Study Questions: Changing a Nanobody Against a Ricin B Lectin Domain Protein

The target is a Ricin B lectin domain-containing protein from the mushroom genus Candolleomyces.

Target sequence, possibly one domain of the protein: MALVVGKKIITNVQHFNRVADLEGSAVNAPIIGFKRHGQANQIFNFEPTENTQVKISIRVGNQDVYVASVDPSAGAPLRGVDGGVFSLYTVHQRPGEVFKISIESGGRDLFWTLENDAEKTRVTLQPENGGANQLWAPEAV

Starting nanobody, the first baseline, numbered sequentially: EVQLVESGGGVVQPGGSLRLSCVASRIDISDYIMAWYRQTPGNQRDWLATITITGFTAYADSVKGRFTVSRDNAKNTVYLQMNSLRPEDTALYYCRDNRLDYWGQGTLVTVSS

The structures and the binding changes here were all computed by a structure prediction model and its interface score; nothing was measured in the lab.

1. What happens when Ile33 in CDR1 is changed to Tyr and Arg96 in CDR3 to Ala? The mutant is a far poorer predicted binder, so the baseline stays. In the baseline, Ile33 packs against the target's Thr11 and Phe16, and Arg96 also lies against Phe16. The model finds no reliable placement for the mutant, so its new contacts can't be read. Tyr is larger and more polar than Ile, while Ala gives up most of Arg's reach; either might hurt, and the pair doesn't show which.

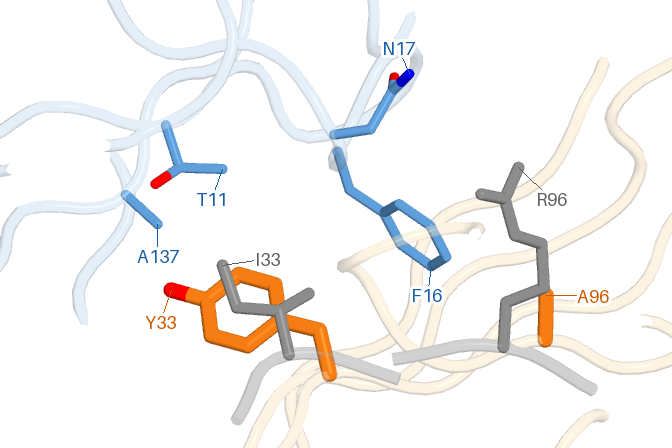
Ile33 to Tyr and Arg96 to Ala, with the old side chains in gray, the new ones in orange and the target's Thr11, Phe16, Asn17 and Ala137 in blue. Here and below, any dashes link polar atoms that lie close in one sampled model; only those that persist from model to model count as bonds in the text.

2. Phe56 sits in CDR2. Does changing it to Trp, a larger aromatic residue, help? No: the mutant is far inferior by the score. Phe56 packs on the target's Val98 and Leu135, two greasy residues that suit its ring. With Trp, the predicted complex is no longer trustworthy. Since this is the only change, the loss belongs to it, and Trp's extra bulk is a likely reason.

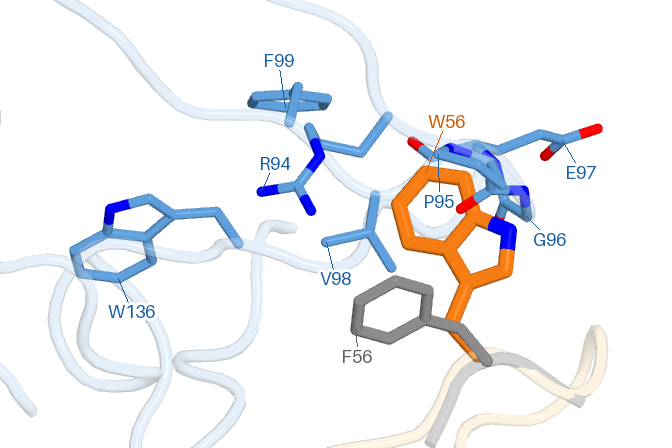
Phe56 to Trp, laid onto the earlier design's pose, near the target's Pro95, Val98 and Trp136.

3. Asp101, late in CDR3, has only a marginal contact with the target's Lys35. What if it is changed to Glu, which keeps the negative charge on a longer side chain? Predicted binding is about the same, and the baseline is kept. Yet the contacts look richer: Glu101 packs on the target's Asn17 and forms a salt bridge with its Arg18. The opposite charges match, but the gain seems to be offset by something the contacts don't show.

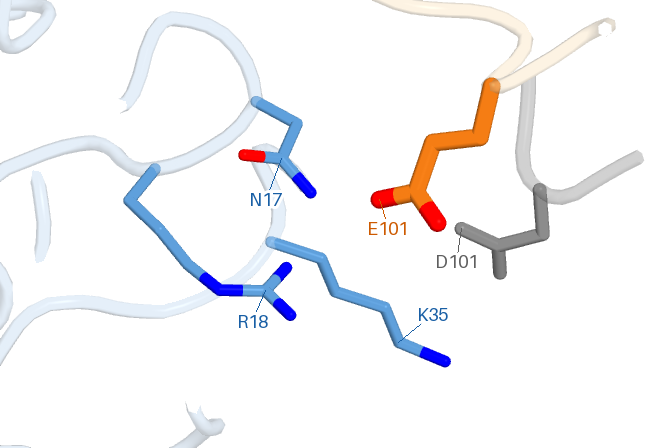
Asp101 to Glu, with the target's Asn17, Arg18 and Lys35.

4. How does the baseline respond when Thr52 in CDR2 is changed to Ile and Arg99 in CDR3 to Pro? This mutant is predicted to impair binding severely. Thr52 makes only slight contact with the target's Val98 and Ala137, whereas Arg99 packs on the target's Arg36 despite their like charges. The mutant has no dependable predicted pose. Pro removes Arg's long side chain and with it, probably, that packing, but the two changes can't be separated.

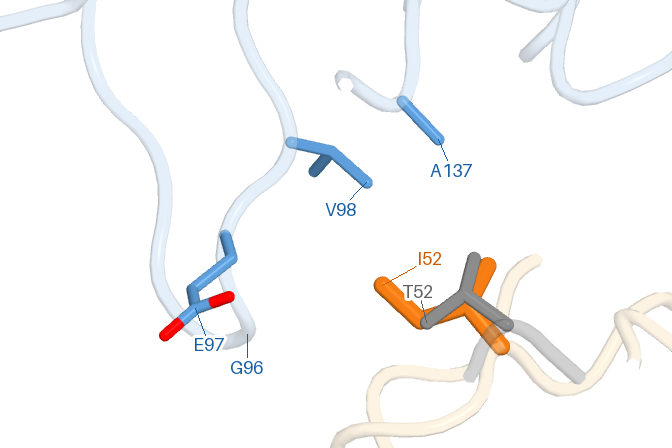
Thr52 to Ile, near the target's Gly96, Val98 and Ala137.

5. Suppose Ile33 is changed to Trp and Arg99 to Thr. Is the mutant superior to the baseline? It is far inferior by the score. Ile33 packs on the target's Thr11 and Phe16, and Arg99 on its Arg36; after the changes, the model can't place the binder with confidence. Thr does away with the like-charge pairing, but that isn't enough to rescue the mutant. Trp may be too large for the space Ile fills, though the blame can't be assigned.

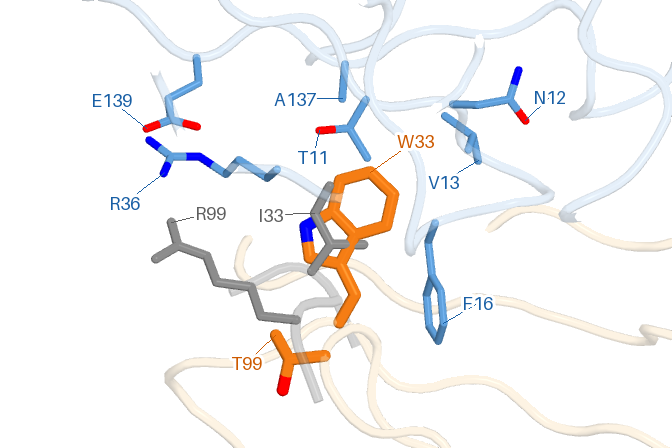
Ile33 to Trp and Arg99 to Thr, with the target's Thr11, Phe16 and Arg36.

6. Now take two neighbors in CDR3: Arg96 is changed to Pro and Asp97 to Lys. What follows? The mutant is a better predicted binder and becomes the new baseline, carrying Pro96 and Lys97 forward. Pro96 still packs on the target's Phe16, as Arg96 did, and residue 97 remains at the edge, lightly touching Phe16 and now Asn17. What's new is a hydrogen bond from the backbone of the binder's Arg99 to the target's Asn17. That bond may account for some of the gain, but the two changes can't be credited separately.

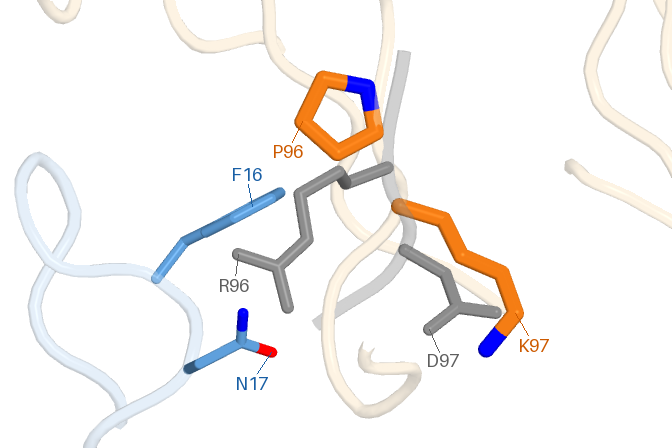
Arg96 to Pro and Asp97 to Lys, beside the target's Phe16 and Asn17.

7. Can the new baseline tolerate Ala35 in CDR1 changed to Glu together with Phe56 changed to Leu? Predicted binding is greatly diminished. Ala35 packs on the target's Phe16, and Phe56 on its Pro95, Val98 and Leu135, but the mutant's pose is too uncertain to compare. A charged Glu is a poor match for an aromatic ring, and Leu lacks Phe's ring; either could contribute.

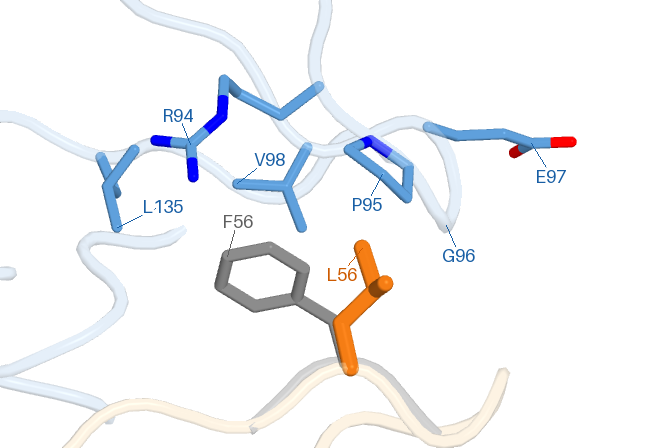
Phe56 to Leu, laid onto the earlier design's pose, with the target's Pro95, Val98 and Leu135.

8. Asn98 is in the middle of CDR3. What does changing it to Gly do, when nothing else is altered? The mutant is a far poorer predicted binder. Asn98 packs on the target's Phe16; Gly98, with no side chain, only grazes Phe16 and Asn17. The hydrogen bond from Arg99's backbone to the target's Asn17 disappears too. The likely lesson is that the Asn side chain matters both for its own contact and for how its neighbor sits.

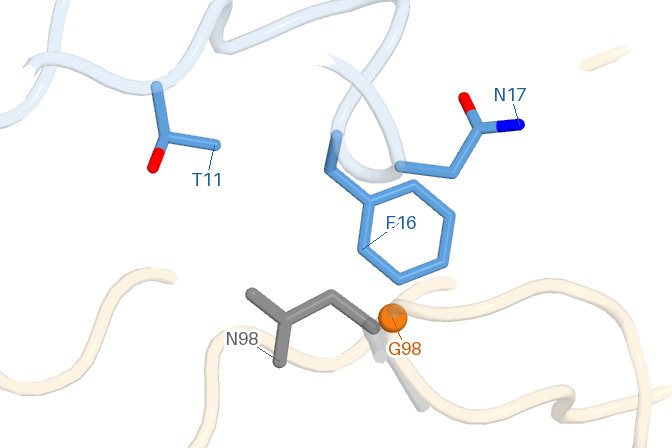
Asn98 to Gly, with the target's Thr11, Phe16 and Asn17.

9. Ile33 is changed to Tyr again, this time with Lys97 changed to Met. Does the improved CDR3 make Tyr33 acceptable? It doesn't: the mutant is far inferior to the baseline by the score. Tyr33 keeps the packing on the target's Thr11 and Phe16 and even adds Ala137, while residue 97 stays peripheral. Elsewhere, the binder's Thr54 no longer packs on the target's Gly96. That loss is small beside so large a drop, so the contacts explain the result only in part.

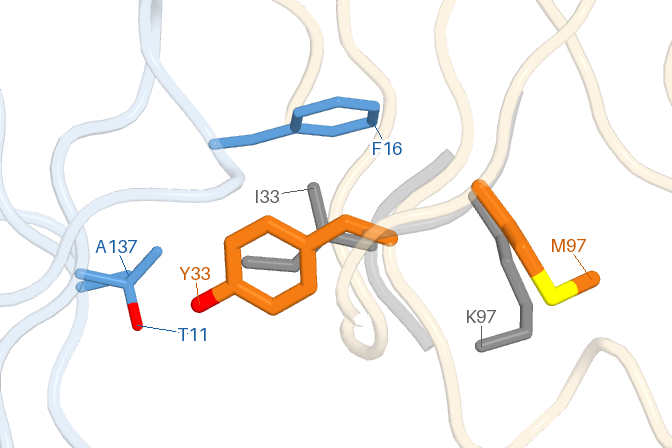
Ile33 to Tyr and Lys97 to Met, with the target's Thr11, Phe16 and Ala137.

10. Would greasier side chains suit the area around the target's Phe16? Here Ala35 and Asn98 are both changed to Leu. The mutant is predicted to impair binding greatly, and the baseline is unchanged. Both original residues pack on Phe16, but no credible arrangement emerges for their replacements. Leu is much bulkier than Ala, so crowding is a plausible cause, though Asn98's loss could matter just as much.

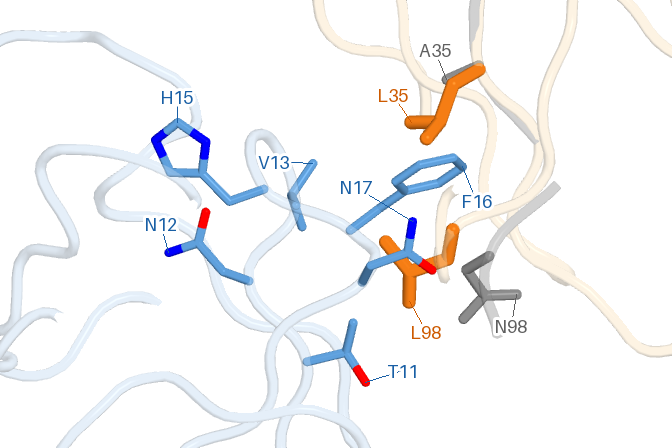
Asn98 to Leu and Ala35 to Leu, laid onto the earlier design's pose, with the target's Thr11, Phe16 and Asn17.

11. What if bulk is shifted within CDR1, with Ile33 changed to Gly and Ala35 to Val? Again the mutant is a far poorer predicted binder. Ile33 covers the target's Thr11 and Phe16, and Ala35 touches Phe16; the mutant's own pose is unreliable. Gly has no side chain to replace Ile's packing, which probably costs something, but Val35 may share the blame.

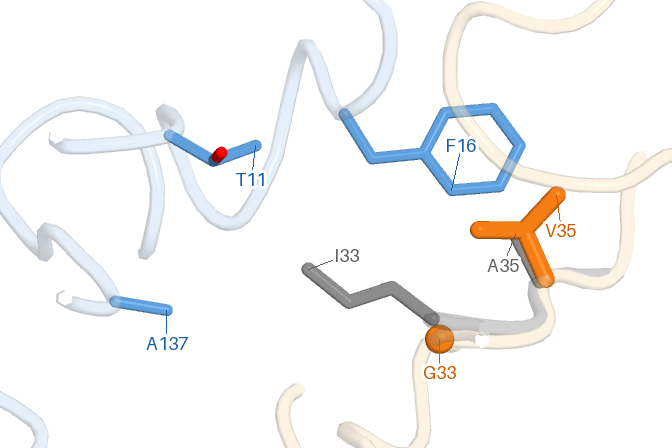
Ile33 to Gly and Ala35 to Val, laid onto the earlier design's pose, with the target's Thr11, Phe16 and Ala137.

12. Met34 in CDR1 is changed to Phe and Arg99 in CDR3 to Tyr. Does removing Arg99's like-charge clash with the target's Arg36 pay off? Not in this pairing: the mutant is predicted to diminish binding, plainly though not drastically. Tyr99 looks well placed, with a hydrogen bond to the target's Thr11, packing on Thr11, Val19 and Arg36, and the backbone bond to Asn17 intact. Residue 34 makes only faint contact with Phe16 before and after. The visible contacts don't explain the loss.

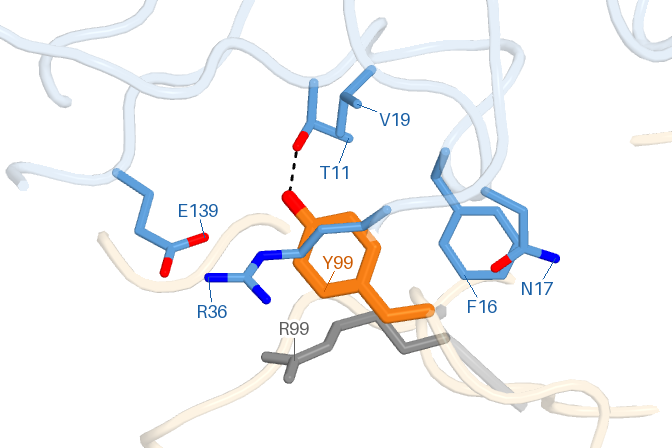
Arg99 to Tyr, with the target's Thr11, Val19 and Arg36.

13. Ile53 in CDR2 has no steady contact with the target. What happens if it is changed to Arg while Pro96 goes back to Arg? The mutant is inferior by the score, by a clear margin. Arg53 reaches only the fringe of the target's Pro138 and Glu139, and Arg96 still packs on Phe16, as Pro96 does. Little contact is gained for two added charges, which may be part of the cost; neither change is isolated.

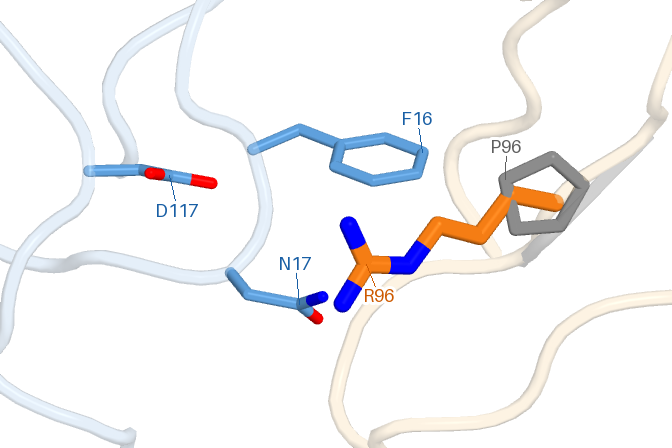
Pro96 to Arg, with the target's Phe16, Asn17 and Asp117.

14. Could another nonpolar residue stand in for Pro96? It is changed to Ile, with Lys97 changed to Thr. Predicted binding falls sharply, and the baseline holds. Pro96 packs on the target's Phe16 and Lys97 skims Phe16 and Asn17, but the model offers no firm pose for the mutant. Ile is nonpolar like Pro, so greasiness alone seems not to be enough, unless Thr97 is at fault.

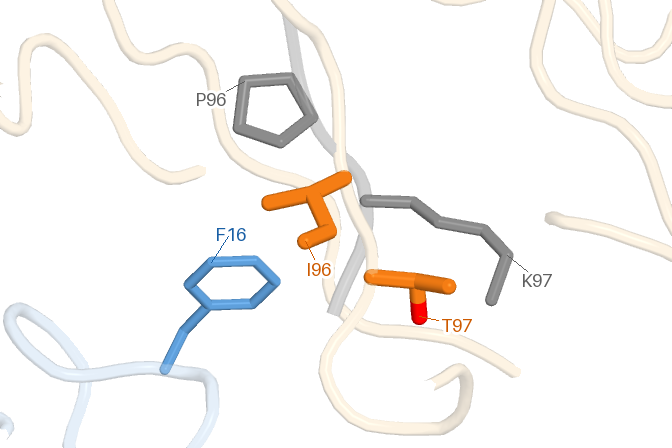
Pro96 to Ile and Lys97 to Thr, near the target's Phe16.

15. Lys97 is now changed alone, to Gly, which strips away its side chain. Better or worse? The mutant is predicted to improve binding, and it becomes the baseline, with Pro96 and Gly97. The contacts hardly differ: residue 97 grazes the target's Phe16 and Asn17 either way. They don't explain the gain, but they do suggest that Lys's long charged side chain wasn't earning its place.

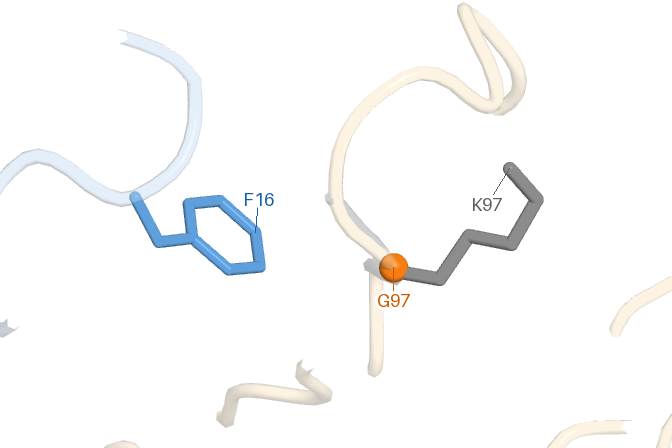
Lys97 to Gly, beside the target's Phe16.

16. Two small changes remain modest on paper: Ala35 to Val in CDR1 and Ala58 to Ser in CDR2. Does the baseline absorb them? It does not; the mutant is a far poorer predicted binder. Ala35 packs on the target's Phe16, while Ala58 only brushes Val13 and Ala132. No confident complex is predicted afterward. Val's added size at a close contact is a reasonable suspect, but Ser58 hasn't been tested by itself.

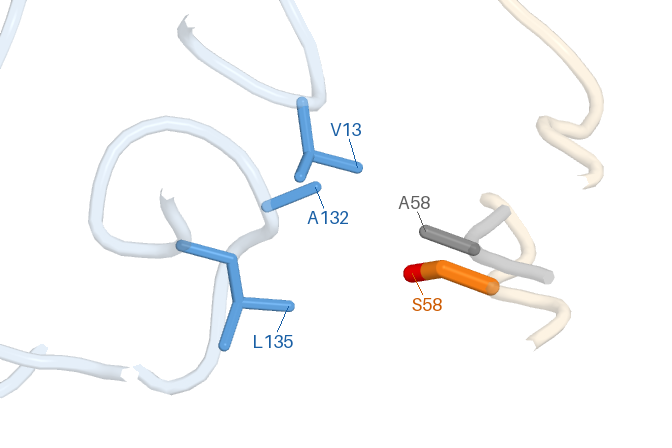
Ala58 to Ser, with the target's Val13, Ala132 and Leu135.

The overall best is therefore the mutant from question 15, which differs from the starting nanobody by Arg96 to Pro and Asp97 to Gly and is a far better predicted binder than that start.

Final sequence: EVQLVESGGGVVQPGGSLRLSCVASRIDISDYIMAWYRQTPGNQRDWLATITITGFTAYADSVKGRFTVSRDNAKNTVYLQMNSLRPEDTALYYCPGNRLDYWGQGTLVTVSS

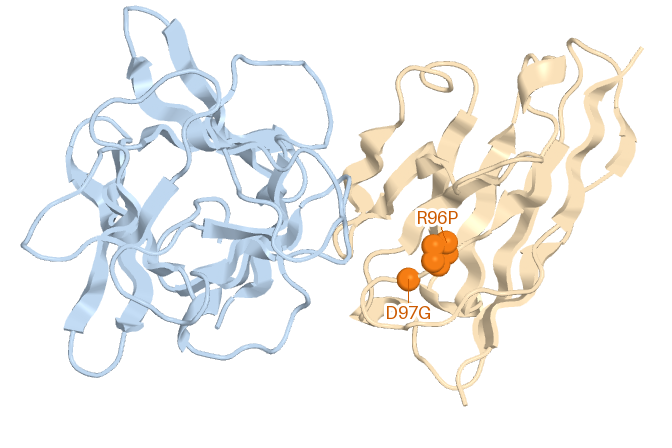
The whole final complex, with the target in pale blue, the binder in pale orange and the side chains that differ from the start as orange spheres.

What does this target want from a binder? The predictions favor a compact, mostly nonpolar surface around the target's Phe16, with Ile33, Ala35, Tyr37, Pro96 and Asn98 all packing there. Ile33 and Ala35 are best left alone: every mutant that alters either one does far worse, although always alongside a second change. At position 96, Pro is the favored choice over the Arg, Ile and Ala tried, again only in pairs. Asn98 has firmer support, since Gly alone is heavily penalized. Next to it, position 97 favors Gly over Lys, a result from a single change.

In CDR2, Phe56 suits the greasy patch of Pro95, Val98 and Leu135. Trp alone fails badly there, and Leu fails in company. Thr50 and Thr54 hydrogen-bond to the target's backbone at Val13 and Gly96, and Trp47 packs on Gln14 and Ala132; none of these was varied, so keeping them is simply the cautious choice. Arg99 sits awkwardly near the target's Arg36, yet no mutant replacing it does better, each with another change present.

The predictions advise against adding bulk or charge where the fit is close, and against trusting new contacts by themselves: Glu101 gains a salt bridge without any predicted benefit, and Tyr99 gains a hydrogen bond in a mutant that scores worse.